# An antibody Fv against an anaerobic benzoate catabolism transcriptional regulator

The target, from Coriobacteriia, possibly one domain of the regulator: MDESRFRNTRIELGSTIKRLRVAQGLSQRKLALMIGMDYSYICNIENGRANASIDALLKIADGLGVRLRDLIP

The starting Fv: VH: EVQLVQSGAEVKKPGSSVKVSCKASGGTFKKARISWVRQAPGQGLEWMGVIYVIVDLANYAQKFQGRVTITADESTSTAYMELSSLRSEDTAVYYCARSDFKFGAGSLAYWGQGTLVTVSS VL: NFMLTQPHSVSESPGKTVTISCTRSSGDINPGFVQWYQQRPGSAPTTVIYEDSKRPSGVPDRFSGSIDSSSNSASLTISGLKTEDEADYYCQSRDIETNGKVFGGGTKLTVL

Here is the predicted structure of the unmutated complex.
């Protein structure tokens, strides 16, 4: 499967995560500590380079104080 | 089960500060997200801010930015809210409240009993 | 950056049904999810509805919540009213950009 078909969705998802994180004054490292996730994984998700699992997105949503649906484009 | 017990009522003069405590039991305090909400006599609820204990990060409602400080002491499982430059309109019951994943991130699931702060001129 | 508007008071007889509205002034109500709190005189608030329509354990099923996207509002409906339901009711949502909490002005429910 050509992953480029989904790239725009991943980029949009990652952009939403970054916007919400920055608006709350959180660095990627602080968010990673809050939710128990590797910060490089957060970085890759934010930049659209990772196929984030549902569990990863649930952890991110919890850390940002939003619901999963708030992250999904 | 999560319980939040607040410090007792206070009477303060205008221009002074008040610091209200909120001792938590049940649950894991380090993972707590504790908000402060106030209610002036005969008025509605007003959110003041939150602390994310694990990263020691506080966010404040714009109205209170510069006057409120929210902190936590993990060794005593206690959150604090300090409001400075008190005015008579700061007379209110001050509540602490904790979010819980089971009730969604947007919800304040557990509430303290409230602390009446009276600012007398 | 929005307000939640509730009627100041509502009243109804025991056994009847009441609906309390909560209208968001700007932005869509849906993404923020809506909670409802009950506050009896002299007591701290307690949750009766979370995430628009869900009830915590111990809250009777005569309490229900709903969203109306066309009017940009949430509603709390209490059927089979009992005198013990007499309380103030607050809706609450959050600003997903800042994670701030916004409360409605509150509604006093009188059961006559």
């Amino acid at each position: 499967m050509d992953e480029s078909r989904f790239r725009n969705t991943r980029i949009e998802l990652g952009s939403t995560i970054k916007r919400l994180r920055v608006a709350q004054g959180l660095s990627q490292r602080k968010l990673a500590l809050m939710i128990g996730m590797d910060y490089s994984y957060i970085c890759n998700i934010e930049n659209g380079r990772a196929n984030a699992s549902i569990d990863a997105l649930l952890k991110i949503a919890d850390g940002l104080g939003v619901r999963l649906r708030d992250l999904i484009p | 089960e999560v319980q939040l017990v607040q410090s007792g009522a206070e009477v303060k003069k205008p221009g002074s500060s008040v610091k209200v405590s909120c001792k938590a039991s049940g649950g894991t305090f380090k993972k707590a997200r504790i908000s402060w909400v106030r209610q002036a006599p005969g008025q509605g609820l007003e959110w003041m801010g939150v602390i994310y204990v694990i990263v020691d990060l506080a966010n404040y409602a714009q109205k209170f930015q510069g006057r409120v400080t929210i902190t936590a002491d993990e060794s005593t499982s206690t959150a604090y809210m300090e409001l400075s430059s008190l005015r008579s309109e700061d007379t209110a019951v001050y509540y602490c409240a904790r979010s819980d994943f089971k009730f969604g991130a947007g919800s304040l699931a557990y509430w303290g009993q409230g602390t009446l702060v009276t600012v007398s001129s | 950056n929005f307000m939640l508007t509730q009627p100041h008071s509502v009243s109804e007889s025991p056994g009847k049904t009441v609906t309390i509205s909560c209208t968001r002034s700007s932005g869509d109500i849906n993404p923020g999810f809506v909670q409802w709190y009950q506050q009896r005189p002299g007591s701290a608030p307690t949750t009766v509805i979370y995430e628009d329509s869900k009830r915590p354990s111990g809250v009777p099923d005569r309490f229900s919540g709903s969203i109306d996207s066309s009017s940009n509002s949430a509603s709390l409906t209490i059927s089979g009213l009992k005198t013990e339901d007499e309380a103030d009711y607050y809706c609450q949502s959050r600003d997903i950009e800042t994670n701030g909490k916004v409360f409605g002005g509150g509604t006093k429910l009188t059961v006559l």

The site is built from helices and their connecting loops. Leu20, Leu26, Leu33, Met34 and Val66 supply hydrophobic surface, among polar Gln24, basic Arg19, Lys30, Arg67 and Arg69, and acidic Asp62 and Asp70.

Antibody residues are marked heavy or light and numbered sequentially along each chain; unmarked residues are the target's. All structures and outcomes are computed rather than measured, reflecting how a prediction model judges each variant's interface.

## 1. Heavy L57I and light I96V

These conservative swaps sit in CDR-H2 and CDR-L3. The starting Fv cannot be placed reliably, so the old contacts are unknown. The modeling suggests that the pair loosens binding. The variant cannot be placed either, leaving no structural explanation, and the starting design stays.

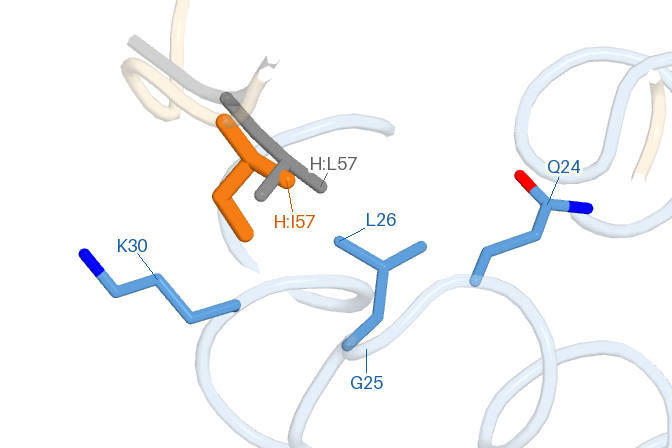
Heavy L57I near Gln24, Gly25, Leu26 and Lys30, with the old side chain gray, the new one orange and target residues blue. In every panel, a dashed line is a polar contact in that particular model; only those that persist from model to model count as bonds in the text.

## 2. Heavy L57V and heavy A105R

Again without known contacts, the CDR-H2 leucine is shortened and a CDR-H3 alanine becomes arginine. Binding would probably improve, and both swaps are carried forward. A defined complex emerges, with heavy Val57 against Leu26 and Lys30, and heavy Arg105 in a salt bridge with Asp62. Compact hydrophobic packing and a long polar reach could each help anchor the Fv.

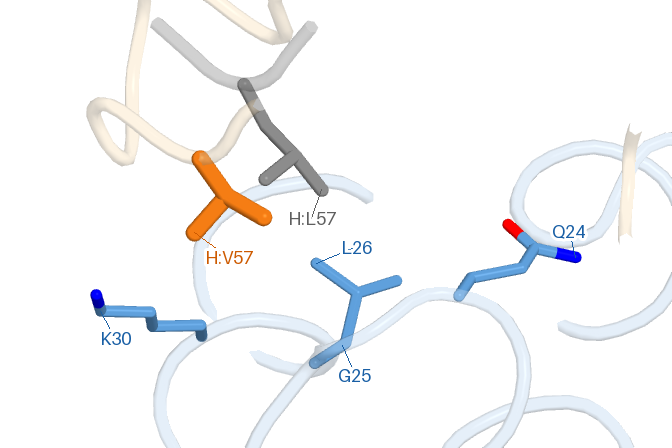
Heavy L57V beside Gln24, Gly25, Leu26 and Lys30.

## 3. Light R94Y and light I96K

In CDR-L3, light Arg94 grazes Gly65 and light Ile96 rests on Asp70. There is reason to expect much weaker binding than in the best design so far. The Fv no longer docks convincingly. Lysine might seem suited to Asp70, but losing branched packing or introducing a rigid ring could disrupt the loop's fit.

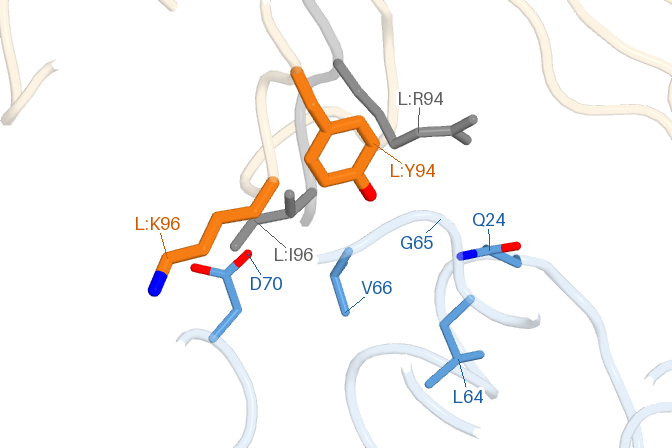
Light R94Y and I96K with Gln24, Leu64, Gly65, Val66 and Asp70.

## 4. Heavy V55L and light P31S

Heavy Val55 in CDR-H2 nestles against Lys30, Leu33 and Met34, while light Pro31 in CDR-L1 skims Arg67 and Asp70. The model suggests that these swaps loosen binding greatly. No dependable complex remains. Leucine may crowd the target helix, though removing the proline could also matter.

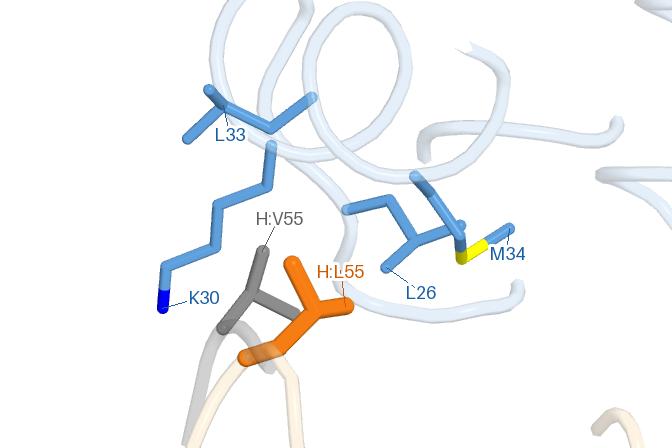
Heavy V55L facing Leu26, Lys30, Leu33 and Met34.

## 5. Heavy Y52I

Heavy Tyr52 in CDR-H2 hydrogen-bonds to Gln24 and lies against Leu26 and Met34. With isoleucine, binding would probably be about the same, and the swap is not kept. Only the Met34 contact survives, but heavy Asn59 and heavy Arg105 gain hydrogen bonds to the backbones of Gln24 and Asp62, respectively. These may compensate for the missing ring.

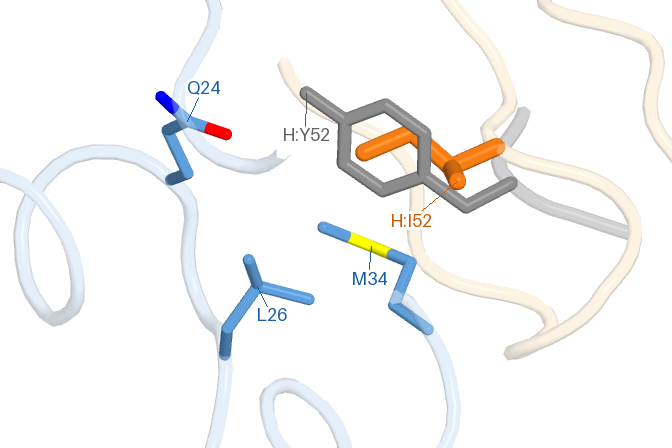
Heavy Y52I with Gln24, Leu26 and Met34.

## 6. Heavy R105L and light R94G

Heavy Arg105 pairs with Asp62, and light Arg94 just reaches Gly65. We can expect replacing both to weaken binding. The Fv's placement becomes uncertain. Leucine offers a carboxylate no polar partner, and glycine may slacken CDR-L3.

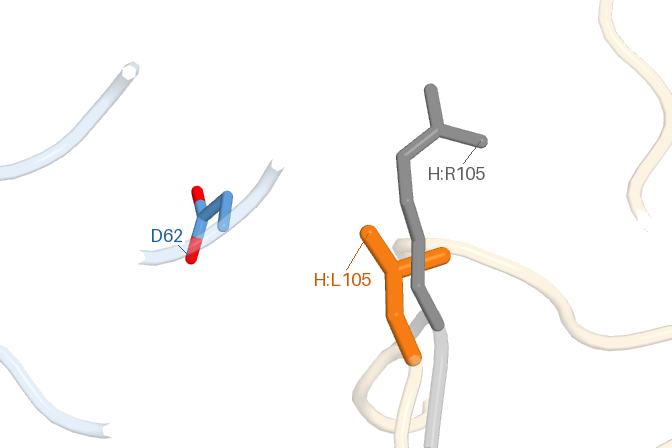
Heavy R105L opposite Asp62.

## 7. Heavy V55W and light R94N

Heavy Val55 contacts Lys30, Leu33 and Met34, while light Arg94 brushes Gly65. The prediction is for far looser binding, with no trustworthy docking. An indole plausibly overfills the valine's space, although shortening the arginine may share the blame.

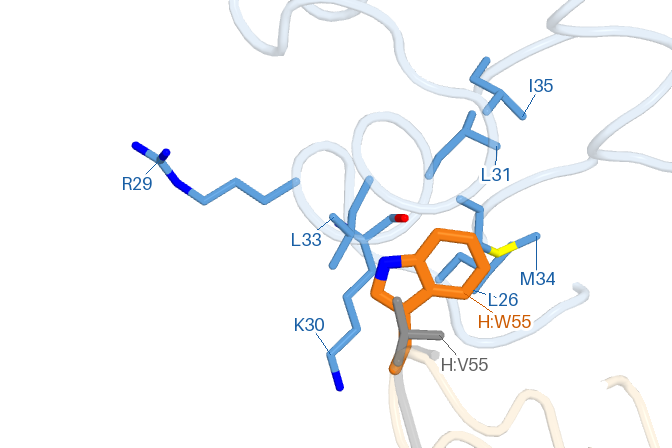
Heavy V55W laid onto the earlier design's pose, with Leu26, Lys30, Leu33, Met34 and their neighbors.

## 8. Heavy Y52K and light G32K

Heavy Tyr52 engages Gln24, Leu26 and Met34; light Gly32 in CDR-L1 has no consistent partner. With lysine at both, binding would probably be little changed, and neither is kept.

Heavy Lys52 still meets Met34, presumably through its aliphatic stem, while light Lys32 only skims Arg67 and Asp70. Heavy Asn59 gains a hydrogen bond to the Gln24 backbone and light Pro31 meets Arg69, but light Asn30 loses its backbone bond to Arg67. Gains and losses seem to cancel.

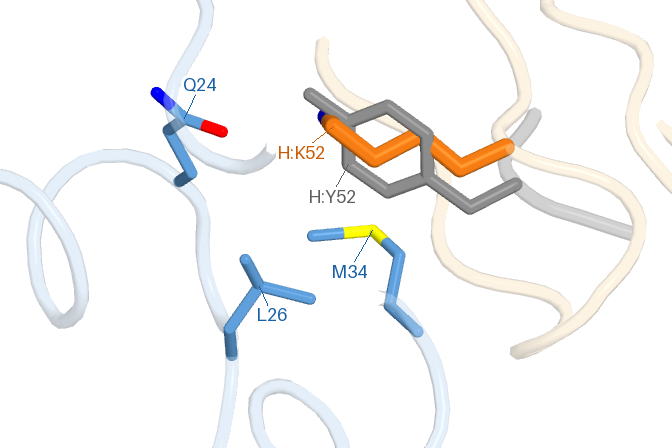
Heavy Y52K with Gln24, Leu26 and Met34.

## 9. Light N30D and light P31T

In CDR-L1, the light Asn30 backbone hydrogen-bonds to Arg67, and light Pro31 grazes Arg67 and Asp70. There is reason to expect much stronger binding, and both swaps join the best design so far.

Light Asp30 bonds through its backbone to Arg67 and Arg69, and adds packing and a salt bridge with Arg69. Light Thr31 hardly reaches Asp70. Elsewhere, the light Gly32 backbone bonds to Arg67, light Arg94 bonds to the Leu64 backbone, and light Ile96 meets Leu20. An acid suits this basic patch, and losing proline may let the loop settle, but the contributions cannot be separated.

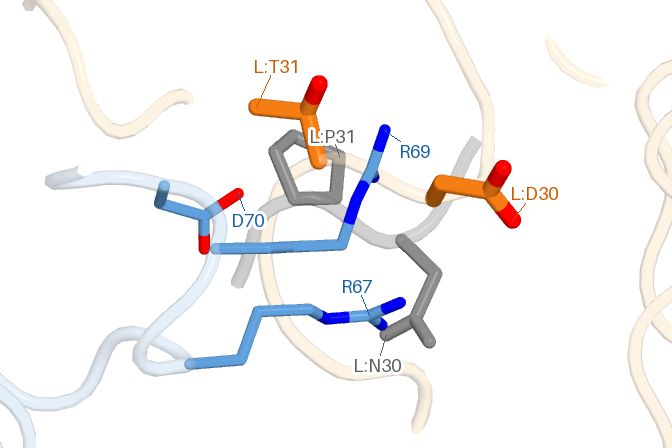
Light N30D and P31T with Arg67, Arg69 and Asp70, the old binder laid onto the new pose.

## 10. Light D52E

Light Asp52 in CDR-L2 forms a salt bridge with Arg67. The modeled complex suggests that lengthening it tightens binding, and the swap is kept. The bridge persists, while light Gly32 loses its backbone bond to Arg67. Glutamate may reach the arginine with less strain, but the contacts alone do not explain the gain.

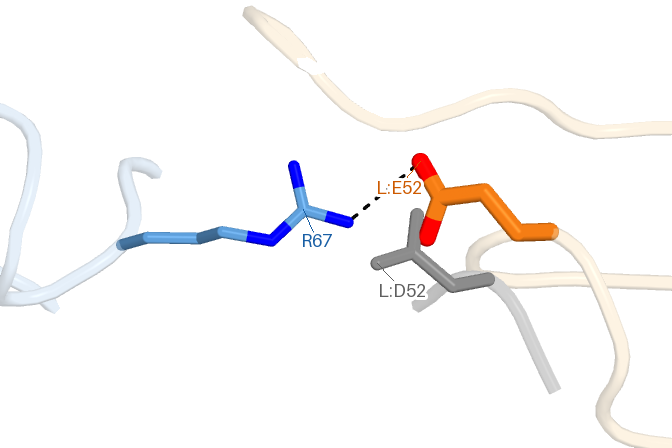
Light D52E opposite Arg67.

## 11. Heavy R105L

Heavy Arg105 now bridges to Asp62 and lies against Gly65. With leucine, binding would probably be compromised. Heavy Leu105 scarcely reaches Asp62, and heavy Val57 loses contact with Gly25. Since the swap stands alone, it argues for a side chain here that can engage the aspartate.

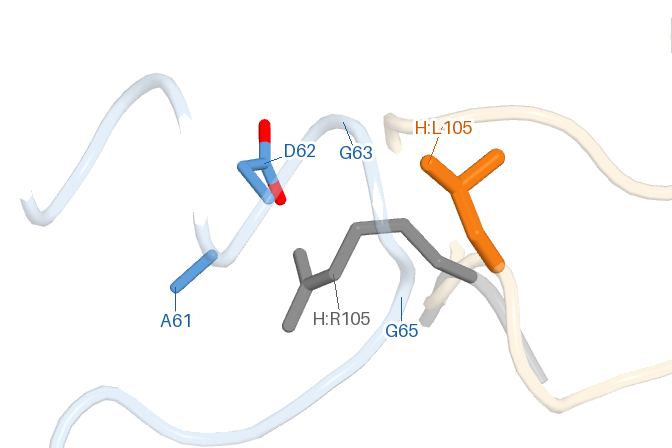
Heavy R105L near Ala61, Asp62, Gly63 and Gly65.

## 12. Light D30S and light E97K

Light Asp30 pairs with Arg69, and light Glu97 in CDR-L3 with Arg19. These swaps are expected to weaken binding. Both salt bridges disappear, although light Ser30 keeps the backbone bonds to Arg67 and Arg69. Light Lys97 merely brushes Ala23, heavy Arg33 leaves Met34, and light Ile96 leaves Asp70. Serine may be too short to engage Arg69, and Arg19 may repel lysine.

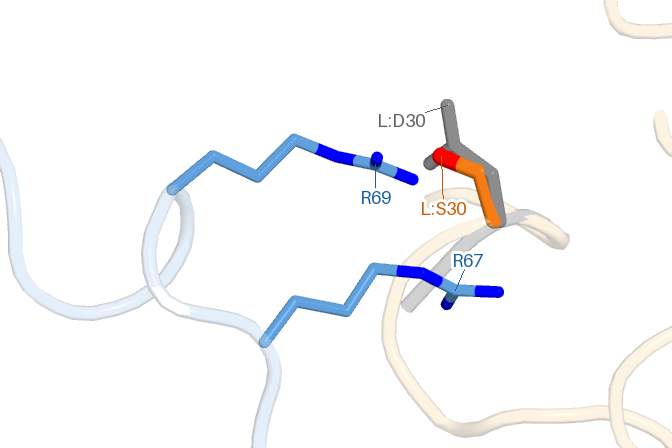
Light D30S beside Arg67 and Arg69.

## 13. Heavy V55M and light F33Y

Heavy Val55 touches Lys30 and Leu33, and its backbone bonds to Lys30. Light Phe33 in CDR-L1 covers Val66 and Arg67. The modeling points to much looser binding, without a settled complex. Either the longer methionine or the added hydroxyl could spoil a close fit.

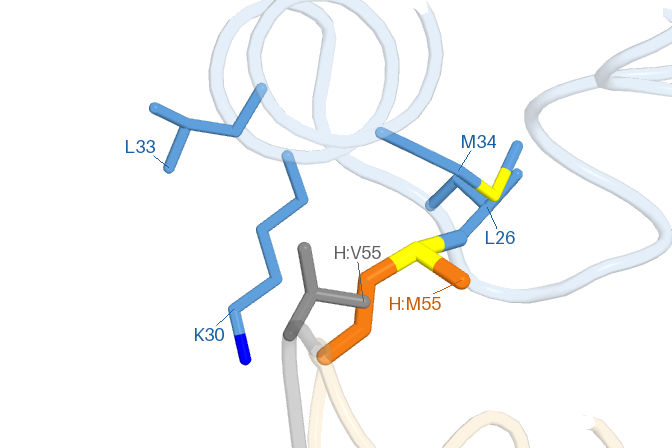
Heavy V55M facing Leu26, Lys30, Leu33 and Met34.

## 14. Heavy Y52F and heavy N59G

Heavy Tyr52 hydrogen-bonds to Gln24, while heavy Asn59, also in CDR-H2, leans on Gln24 and bonds to the Ala23 backbone. With these swaps, binding would probably suffer badly.

Heavy Phe52 retains the packing against Gln24, Leu26 and Met34 but not the hydrogen bond, and heavy Gly59 makes no lasting contact. Heavy Arg33 also loses Met34, and heavy Val57 loses Gly25. Because earlier variants tolerate losing the tyrosine, glycine is the likelier cause, though it is not tested alone.

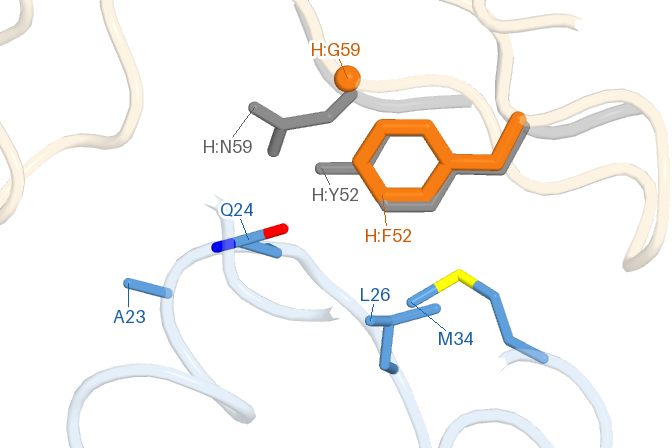
Heavy Y52F and N59G with Ala23, Gln24, Leu26 and Met34.

## 15. Heavy V55Q and heavy D56A

Heavy Val55 sits against Lys30 and Leu33, and neighboring heavy Asp56 just reaches Lys30. There is reason to expect far weaker binding, and the Fv loses its defined placement. Glutamine, like leucine, tryptophan and methionine, is larger than valine, suggesting a size limit. Each comes with a second swap, however, and here removing an acid near Lys30 could contribute.

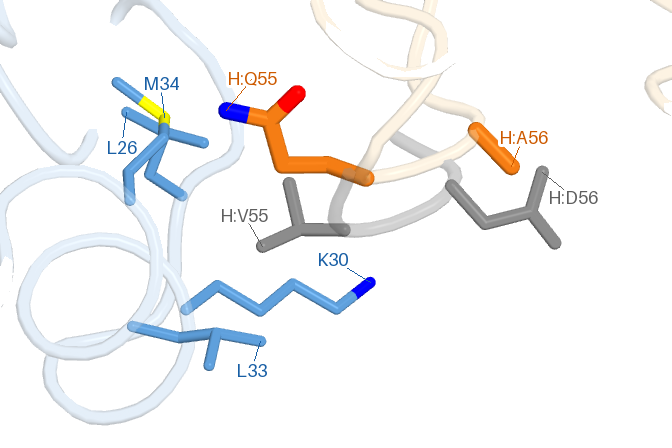
Heavy V55Q and D56A with Leu26, Lys30, Leu33 and Met34.

## 16. Heavy R105H and light D30Q

Heavy Arg105 and light Asp30 form salt bridges with Asp62 and Arg69, respectively. The modeled complex suggests essentially unchanged binding, and the swaps are not kept. Heavy His105 rests against Asp62. Light Gln30 keeps the backbone bond to Arg67 and lies against Arg69, hydrogen-bonding to it. Close polar contact can apparently stand in for these salt bridges.

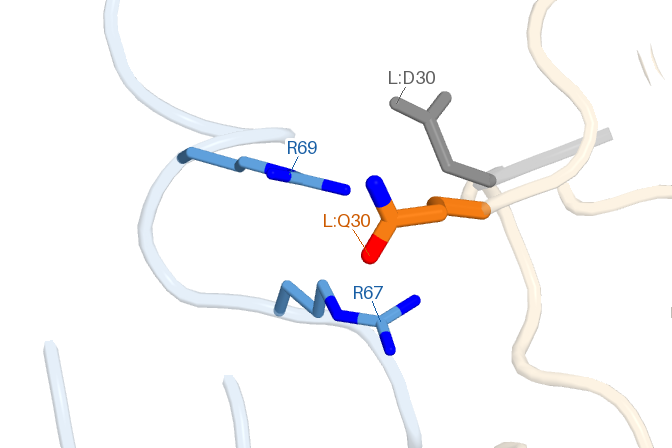
Light D30Q beside Arg67 and Arg69.

## The best design and what the target wants

The best design overall carries heavy L57V and A105R with light N30D, P31T and D52E: VH: EVQLVQSGAEVKKPGSSVKVSCKASGGTFKKARISWVRQAPGQGLEWMGVIYVIVDVANYAQKFQGRVTITADESTSTAYMELSSLRSEDTAVYYCARSDFKFGRGSLAYWGQGTLVTVSS VL: NFMLTQPHSVSESPGKTVTISCTRSSGDIDTGFVQWYQQRPGSAPTTVIYEESKRPSGVPDRFSGSIDSSSNSASLTISGLKTEDEADYYCQSRDIETNGKVFGGGTKLTVL

It is predicted to bind far better than the start, with moderate confidence in its interface.

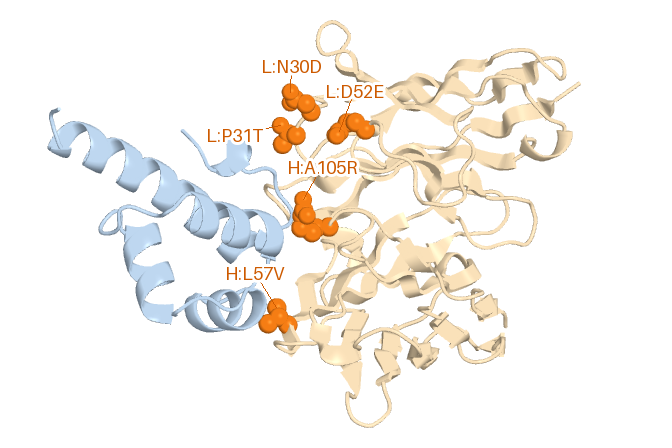
The final complex, with the target pale blue, the Fv pale orange and side chains that differ from the start as orange spheres.

On the heavy chain, the predictions favor compact hydrophobic residues against Leu26, Lys30, Leu33 and Met34, a surface covered by heavy Ile54, Val55 and Val57. Heavy position 52 is more tolerant, with tyrosine, isoleucine and lysine all reaching Met34. Heavy Asn59 appears worth keeping for its bond to the target backbone, and heavy position 105 favors a polar partner for Asp62, such as arginine or perhaps histidine.

On the light chain, they favor acidic or hydrogen-bonding partners for the target's arginines: light Glu52 for Arg67, light Glu97 for Arg19, and light Asp30, or perhaps glutamine, for Arg69. Light Phe33 and Ile96 cover Val66, while light Arg94 holds the backbone of Leu64 and Gly65.

The predictions disfavor leucine at heavy 105. Less certainly, because the swaps come in pairs, they also disfavor enlarging heavy Val55, putting glycine at heavy 59, reversing the charge of light Glu97, and replacing light Phe33, Arg94 or Ile96.